# Nanobody substitutions against a Staphylococcus chromogenes helix-turn-helix protein

The surface this nanobody covers runs from the target's N-terminus, across short strands and neighbouring helices, to a helical stretch near the C-terminus that carries both glutamates and phenylalanines. The target is a helix-turn-helix domain-containing protein from Staphylococcus chromogenes, and the sequence shown may be just one domain of it.

Target sequence: MKLIPNKKEIRKAMIDLDLSYQGLADEVGLSRAYLSRILNDQVPESVAYNVTQALGGGITKYFKAEYTSEEVELFKEFLKSGQKKLKAN

Starting nanobody (VHH, 117 residues): QVQLQESGGGLVQPGGSLRLSCAASGSLRLSDLVGWYRQAPGKQREPVAISGAFLPSKYAEPVKGRFTISRDNAQNKVYLQMNSLKPEDTAVYYCWLYDSRTSEQSWGQGTQVTVSS

Backbone model:
Amino acid sequence: MKLIPNKKEIRKAMIDLDLSYQGLADEVGLSRAYLSRILNDQVPESVAYNVTQALGGGITKYFKAEYTSEEVELFKEFLKSGQKKLKAN
Amino acid sequence: QVQLQESGGGLVQPGGSLRLSCAASGSLRLSDLVGWYRQAPGKQREPVAISGAFLPSKYAEPVKGRFTISRDNAQNKVYLQMNSLKPEDTAVYYCWLYDSRTSEQSWGQGTQVTVSS
């Protein structure tokens, strides 16, 4: 799974809080340059948690997940007893 | 590798409620899928509920509207809130975790839920 920033929601929350990218970087303990780079691509879970805590609200407001094909398949097929070895005997 | 331990099972009257807890030995990741299965006597283990941090939870049809899966990553716990319990909900309930990094699955030892007057 990769965590992808929702840049519109992050920027909106920053504006509402009068918070600059430097201010956000200070809150999450990163350089401004590094924070700006990862907010245009994907972020580690710890950074996503810290950004969410700094901006308030829930993590799904500011990030979305790109799941692997295996994860998507497991989730889609869960109710079809996704494990053949789970038989009761 | 993650060890799971269920608790909160017991004997309850029809219409009652129970909350099952599942303690994980390691940190729950946002990428982990978590779920609950159940197995009644003489039946195959069946899926009950699944959750991912960024996916809508899914439920087996017999429990929709009555059961709610949730997770507390800060305390490394997974929950199953079971409301409006029926005798047909009587089973051993198993916590399940899928580690997306390793593609490994982990199972708890189970907790008995008995719904009877």
């Amino acid at each position: 799974m990769k965590l992808i920033p929702n840049k519109k929601e992050i920027r909106k929350a920053m504006i509402d809080l009068d918070l600059s990218y430097q201010g956000l970087a200070d809150e999450v303990g990163l350089s401004r340059a590094y924070l700006s780079r990862i907010l245009n691509d994907q972020v580690p879970e710890s950074v996503a948690y810290n950004v969410t805590q700094a901006l308030g609200g829930g993590i799904t407001k500011y990030f979305k997940a790109e799941y692997t094909s295996e994860e998507v398949e497991l989730f889609k097929e869960f109710l079809k007893s996704g494990q053949k070895k789970l038989k009761a005997n | 590798q993650v060890q799971l331990q269920e608790s909160g099972g017991g004997l309850v009257q029809p219409g009652g409620s129970l909350r099952l807890s599942c303690a994980a030995s390691g940190s729950l990741r946002l990428s982990d899928l978590v779920g609950w299965y159940r197995q009644a006597p003489g039946k195959q283990r069946e899926p009950v509920a699944i959750s991912g941090a960024f996916l809508p939870s899914k439920y087996a049809e017999p429990v929709k509207g009555r059961f709610t899966i949730s997770r507390d990553n800060a305390q490394n716990k997974v929950y199953l809130q079971m409301n409006s319990l029926k005798p047909e909900d009587t089973a051993v309930y198993y916590c399940w975790l899928y580690d997306s990094r390793t593609s490994e699955q982990s199972w708890g030892q189970g907790t008995q839920v008995t719904v009877s007057s």

All structures and binding effects here are computed, not measured, and may be mistaken. Residues are numbered sequentially along each chain, not by an antibody scheme. Every substitution is in the binder, and each mutant is compared with the template, meaning the best design so far.

## 1. L30H and L55V

Combining L30H in CDR1 with L55V in CDR2 gives a mutant that scores below the starting design and cannot be placed reliably on the target. In the template, Leu30 rests against the target's Glu45 and Tyr49, with a backbone hydrogen bond to Glu45, while Leu55 lies against the target's Tyr67 and Phe75. Either the more polar histidine or the shorter, branched valine could be responsible.

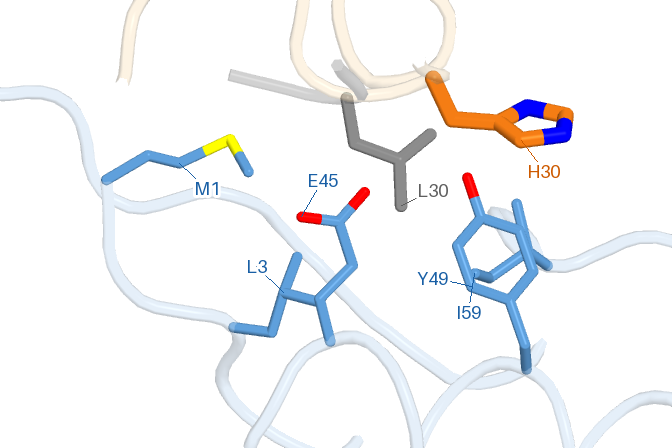
L30H near the target's Glu45, Tyr49 and Ile59, with the old side chain in gray, the new one in orange and target residues in blue. Throughout, dashed lines are the polar contacts of just the one model drawn; some don't hold up in repeat predictions, and the text doesn't count them.

## 2. L30E

L30E is predicted to be deleterious, and its binding mode is uncertain. It puts a carboxylate where leucine lay against the target's Glu45 and Tyr49, so charge repulsion and lost nonpolar contact are both plausible causes. The starting design remains the template.

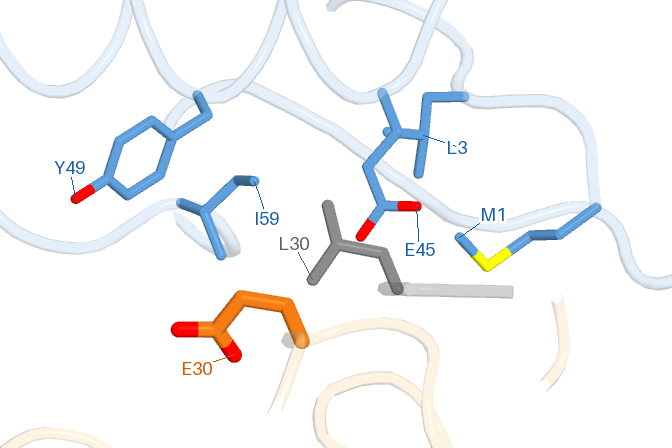
L30E beside the target's Glu45, Tyr49 and Ile59.

## 3. L55S and S100G

With L55S in CDR2 and S100G in CDR3, predicted affinity is much higher, and this mutant becomes the template. Ser55 still meets the target's Tyr67 and Phe75. Gly100 gives up serine's hydrogen bond to the target's Glu71 and only grazes that residue and Met1.

Elsewhere, the binder's Leu33, Ile50 and Ala60 gain contacts with the target's Phe75, Leu74 and Ser81, respectively. The binder's Pro47 leaves the target's Leu79, and hydrogen bonds to the target's Tyr49 and Lys76 backbone disappear. Smaller side chains may let the surfaces settle together better, but neither substitution can be credited alone.

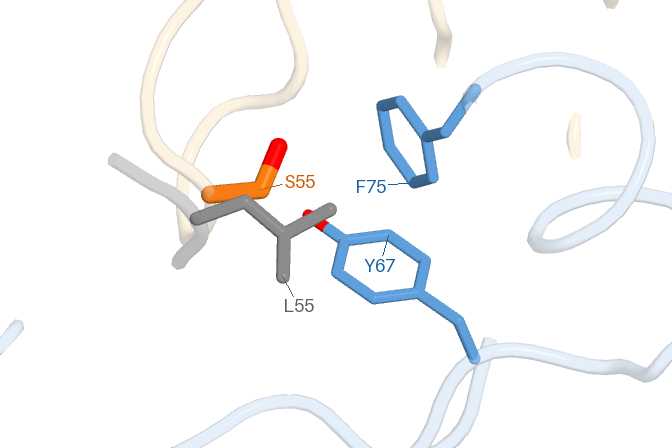
L55S with the target's Tyr67 and Phe75.

## 4. Y59R

Y59R, in CDR2, underperforms in silico and is dropped. The tyrosine only brushes the target's Phe78 and Leu79, and arginine brushes just Phe78. Nearby, the binder's Lys58 loses the target's Phe75, and its Ala60 and Glu61 lose their contact and backbone hydrogen bond with the target's Ser81. Although the binder's Ser55 gains a backbone hydrogen bond to the target's Tyr67, the losses suggest that Tyr59 helps position its neighbours.

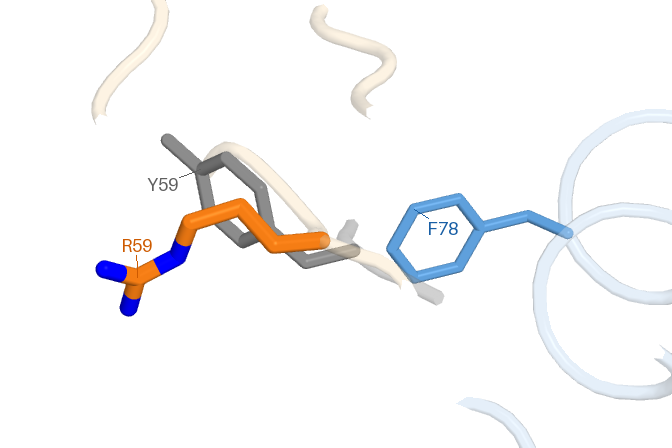
Y59R near the target's Phe78.

## 5. S31K and Y98S

The pairing of S31K in CDR1 and Y98S in CDR3 scores far below the template, with no dependable model of the complex. The binder's Ser31 touches the target's Met1, while its Tyr98 lies along the target's Glu70, Glu71 and Leu74 and hydrogen-bonds to Glu70. Losing the ring could strip away that contact, or lysine could crowd the target's N-terminus; this mutant cannot separate the two.

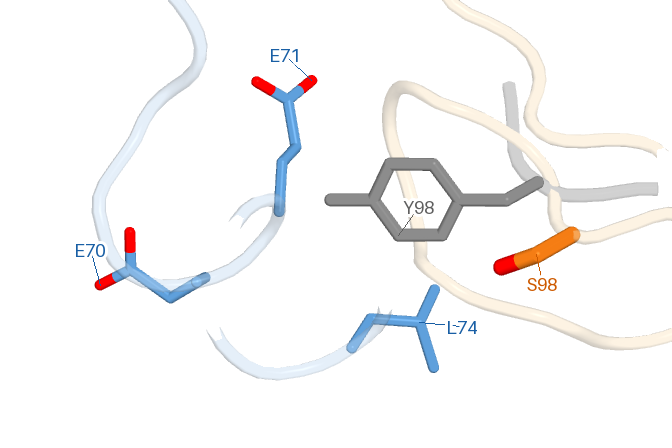
Y98S opposite the target's Glu70, Glu71 and Leu74.

## 6. A53V

A53V, in CDR2, is expected to help and is carried forward. Alanine makes only glancing contact with the target's Thr60 and Tyr67, and valine adds an equally light touch on Ile59. The contacts do little to explain the gain, though a branched side chain might steady the loop.

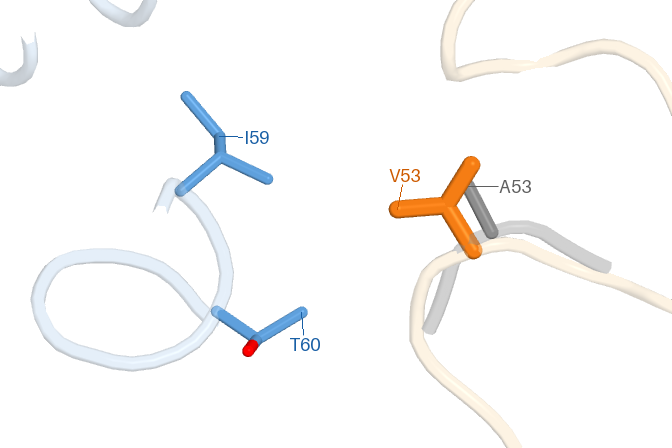
A53V near the target's Ile59 and Thr60.

## 7. L30I

L30I is predicted to be neutral, so the template keeps leucine. Isoleucine retains the backbone hydrogen bond to the target's Glu45 and the contacts with Glu45, Tyr49 and Ile59, and also reaches Leu3. The binder's Ser31 gains a hydrogen bond to Glu45 as well. Here, additional contacts do not translate into higher predicted affinity.

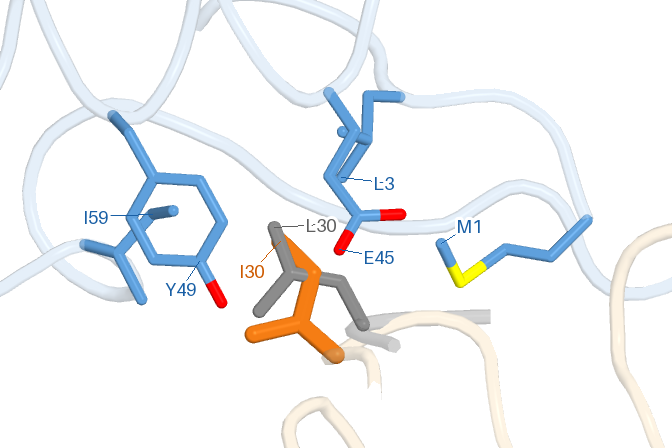
L30I among the target's Leu3, Glu45, Tyr49 and Ile59.

## 8. L33F and G100Y

Together, L33F in CDR1 and G100Y in CDR3 are expected to hurt badly, and the binder's placement becomes uncertain. In the template, Leu33 fits against the target's Glu71 and Phe75, while Gly100 skims Met1 and Glu71. Two new rings may overcrowd the space around Glu71, though either one could account for the loss.

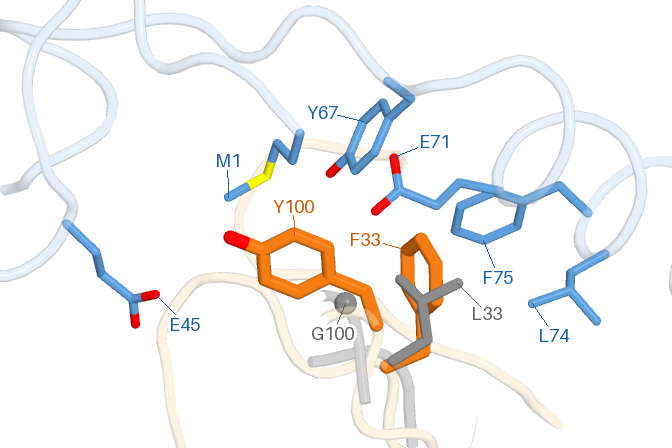
L33F and G100Y with target residues including Met1, Glu71 and Phe75.

## 9. G52F

Predicted affinity is far lower for G52F, in CDR2, and no trustworthy binding mode emerges. The glycine sits just within reach of the target's Tyr67 and Phe75. An aromatic partner might suit those rings chemically, but the gap is probably too small for one.

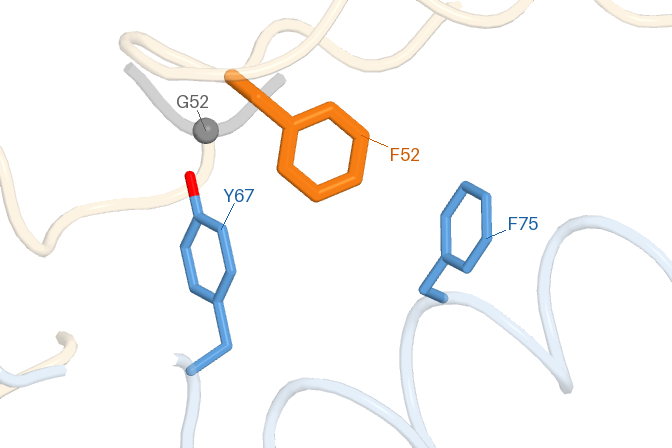
G52F facing the target's Tyr67 and Phe75.

## 10. F54M

F54M, in CDR2, underperforms by a wide margin in silico. Phenylalanine nests among the target's Met1, Leu3, Thr60, Phe63, Lys64, Ala65 and Tyr67. Methionine keeps most of these partners but loses Tyr67, including the backbone hydrogen bond to it. The binder's Ser55 and Trp96 also lose the target's Phe75 and Phe78, respectively. Hydrophobicity alone seems insufficient: a rigid, flat ring may fill this pocket and hold the binder in register better than a flexible chain.

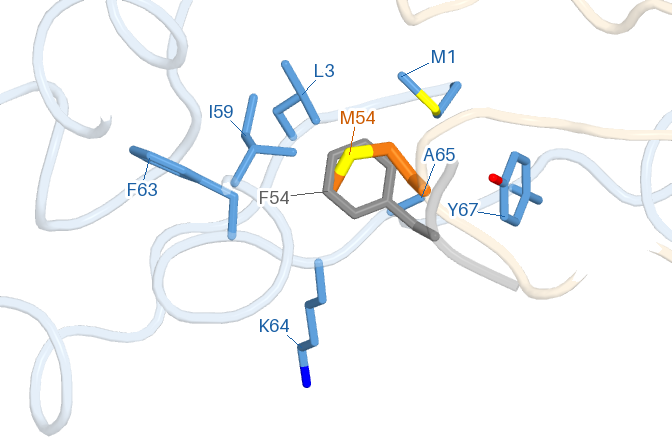
F54M among the target's Met1, Leu3, Phe63, Ala65 and Tyr67.

## 11. I50R

The CDR2 substitution I50R is predicted to be strongly deleterious, leaving the arrangement of the complex in doubt. Isoleucine sits against the target's Leu74, Phe75 and Phe78, the nonpolar face of a helix. Arginine would probably have to bury its charge there or push the helix away.

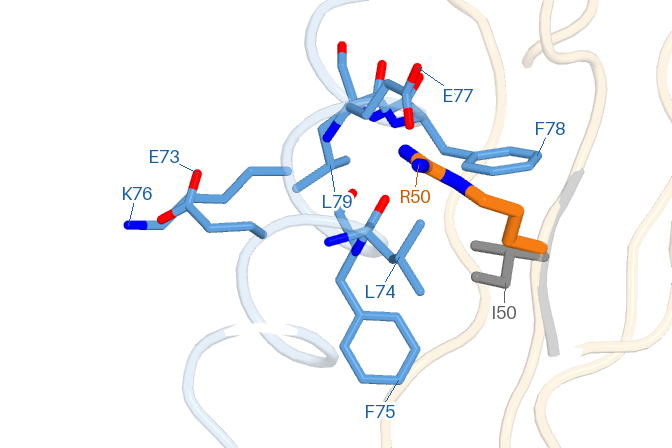
I50R laid onto the template's pose, with the target's Leu74, Phe75, Phe78 and their neighbours.

## 12. L28N

L28N, in CDR1, scores far below the template and cannot be positioned with confidence. Leu28 has no steady contact with the target, so the interface offers no direct explanation. The leucine may support the shape of CDR1 from within the nanobody.

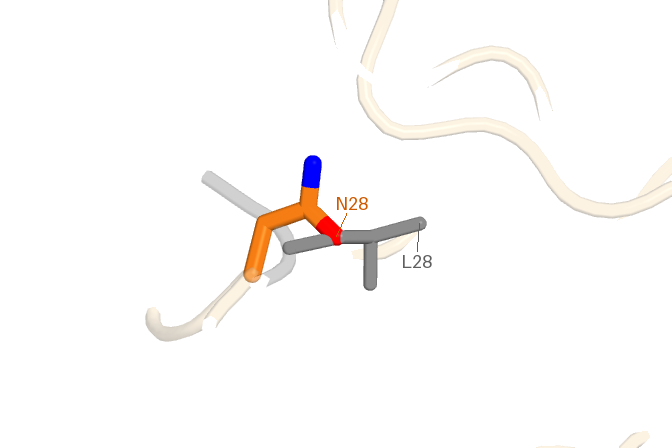
L28N, with no target residue close enough to be drawn.

## 13. W96K

For W96K, in CDR3, predicted affinity is much lower and the modelled complex is unreliable. Tryptophan covers the target's Leu74 and Phe78. A narrow, charged lysine is probably a poor replacement for a broad ring on this nonpolar surface, echoing I50R on the same helix.

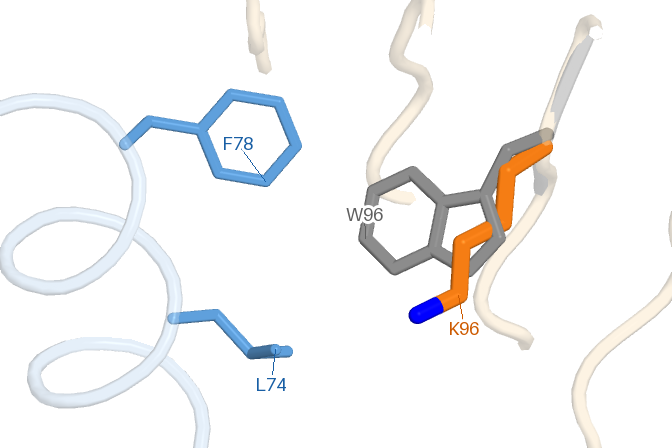
W96K laid onto the template's pose beside the target's Leu74 and Phe78.

## 14. S31W

S31W is expected to hurt considerably, and the binder has no well-defined placement. Serine lies against the target's Met1, where an indole ring may simply not fit. The earlier mutant containing S31K is consistent with limited room, though it also carried Y98S.

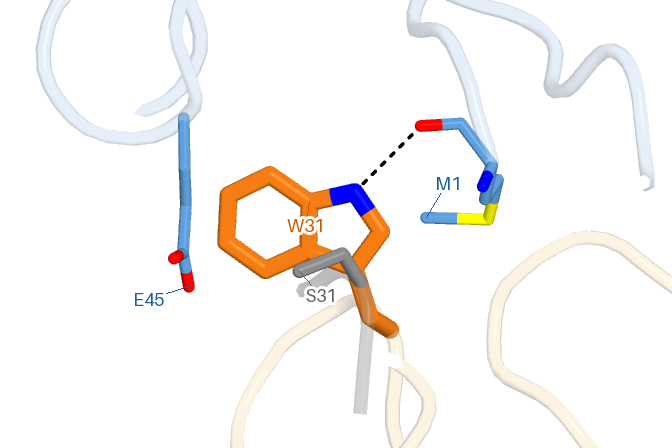
S31W near the target's Met1 and Glu45.

## 15. G52A

G52A outperforms the template in silico and replaces it. Where glycine hardly reached the target's Tyr67 and Phe75, alanine's methyl group makes full contact with both, while the binder's Ser55 lets go of Tyr67. Taken with G52F, this suggests a small cavity with room for a methyl group but not a ring. Alanine may also stiffen the loop.

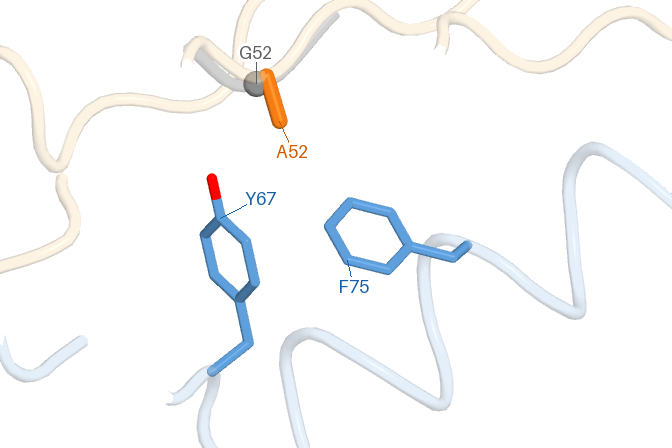
G52A against the target's Tyr67 and Phe75.

## 16. L33R

L33R scores far below the template, and the binder shifts on the target. Arginine keeps leucine's contact with the target's Phe75 but loses Glu71, despite their opposite charges. The binder's framework Pro47 loses the target's Phe78 and Ser81, including its backbone hydrogen bond to Ser81. New contacts from Pro47 to the target's Gly82, and from the binder's Gln105 to Phe78, apparently do not compensate. A compact nonpolar side chain seems to seat the binder better.

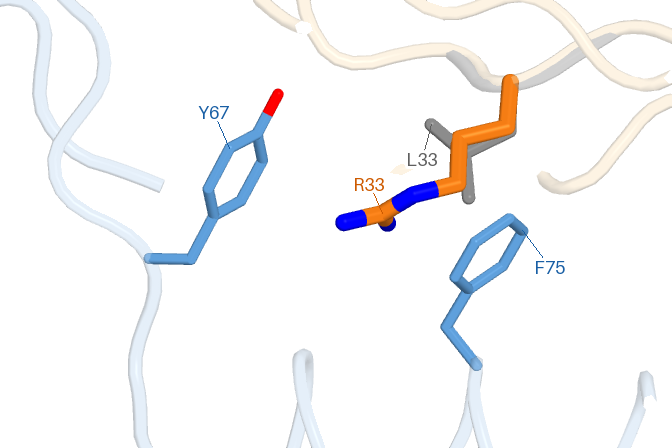
L33R near the target's Tyr67 and Phe75, with the old binder laid onto the new pose.

## 17. L30F and S55M

The combination of L30F and S55M is predicted to be highly deleterious, although local contacts look intact. Phe30 keeps leucine's partners on the target, Glu45, Tyr49 and Ile59, and Met55 adds the target's Tyr67 to serine's contact with Phe75.

Farther away, the binder's Leu33 loses the target's Glu71 and Phe75. The binder's Pro47 loses its hydrogen bond to the target's Ser81 while picking up Leu79 and Gly82, and its Phe54 gains the target's Ile59. Extra bulk at either position may be wedging part of the interface open.

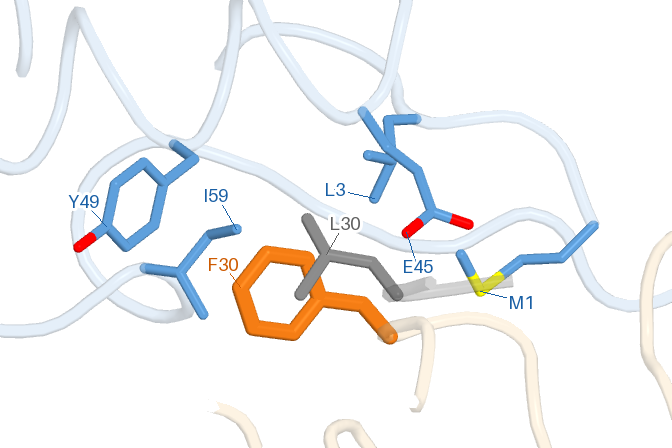
L30F beside the target's Glu45, Tyr49 and Ile59.

## 18. L30V

L30V leaves predicted affinity essentially unchanged, and the template stands. Valine keeps the backbone hydrogen bond to the target's Glu45 and the contacts with Glu45 and Ile59, but falls short of Tyr49. The binder's Phe54 also gains the target's Ile59. Alongside L30I, this suggests that the site accepts several aliphatic shapes and can do without the Tyr49 contact.

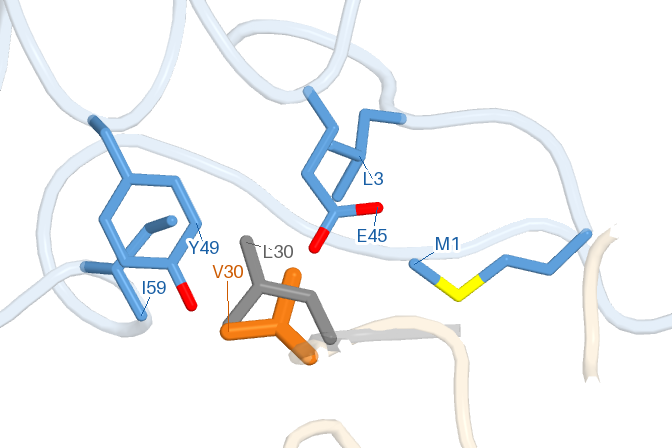
L30V with the target's Glu45, Tyr49 and Ile59.

## The best design and what the target wants

The best design carries G52A, A53V, L55S and S100G. It scores far above the starting nanobody, and its interface is predicted with confidence.

Final sequence: QVQLQESGGGLVQPGGSLRLSCAASGSLRLSDLVGWYRQAPGKQREPVAISAVFSPSKYAEPVKGRFTISRDNAQNKVYLQMNSLKPEDTAVYYCWLYDGRTSEQSWGQGTQVTVSS

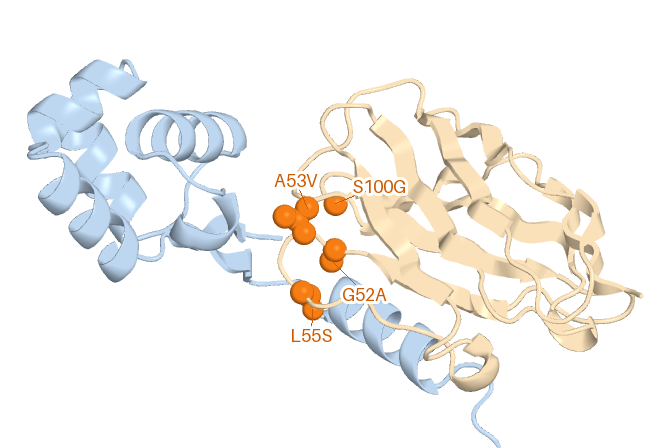
The whole final complex, with the target in pale blue, the binder in pale orange and side chains that differ from the start as orange spheres.

The predictions favor nonpolar coverage of two main areas. One is the target's pocket around Met1, Leu3, Phe63 and Tyr67, which prefers phenylalanine to methionine at binder position 54. The other is the helix face bearing the target's Leu74, Phe75 and Phe78, covered by the binder's Leu33, Ile50 and Trp96, with Tyr37 and Tyr98 alongside. At the edge, the binder's framework Pro47 and Glu61 make backbone hydrogen bonds to the target's Ser81, and several lower-scoring mutants lose one or the other.

Around these anchors, the modelled binder does best with modest side chains: alanine at 52, valine at 53, serine at 31, and leucine, isoleucine or valine at 30. Ser55 and Gly100 are favored as a pair, with their separate contributions unknown. Leu28 and Tyr59 are worth keeping despite making little or no direct contact.

The predictions argue against large rings at binder positions 31 and 52, glutamate at 30, and positive charge at 33, 50, 59 or 96. The target's nearby glutamates do not make basic residues a good choice at these sites, and added contacts are no guarantee of higher predicted affinity.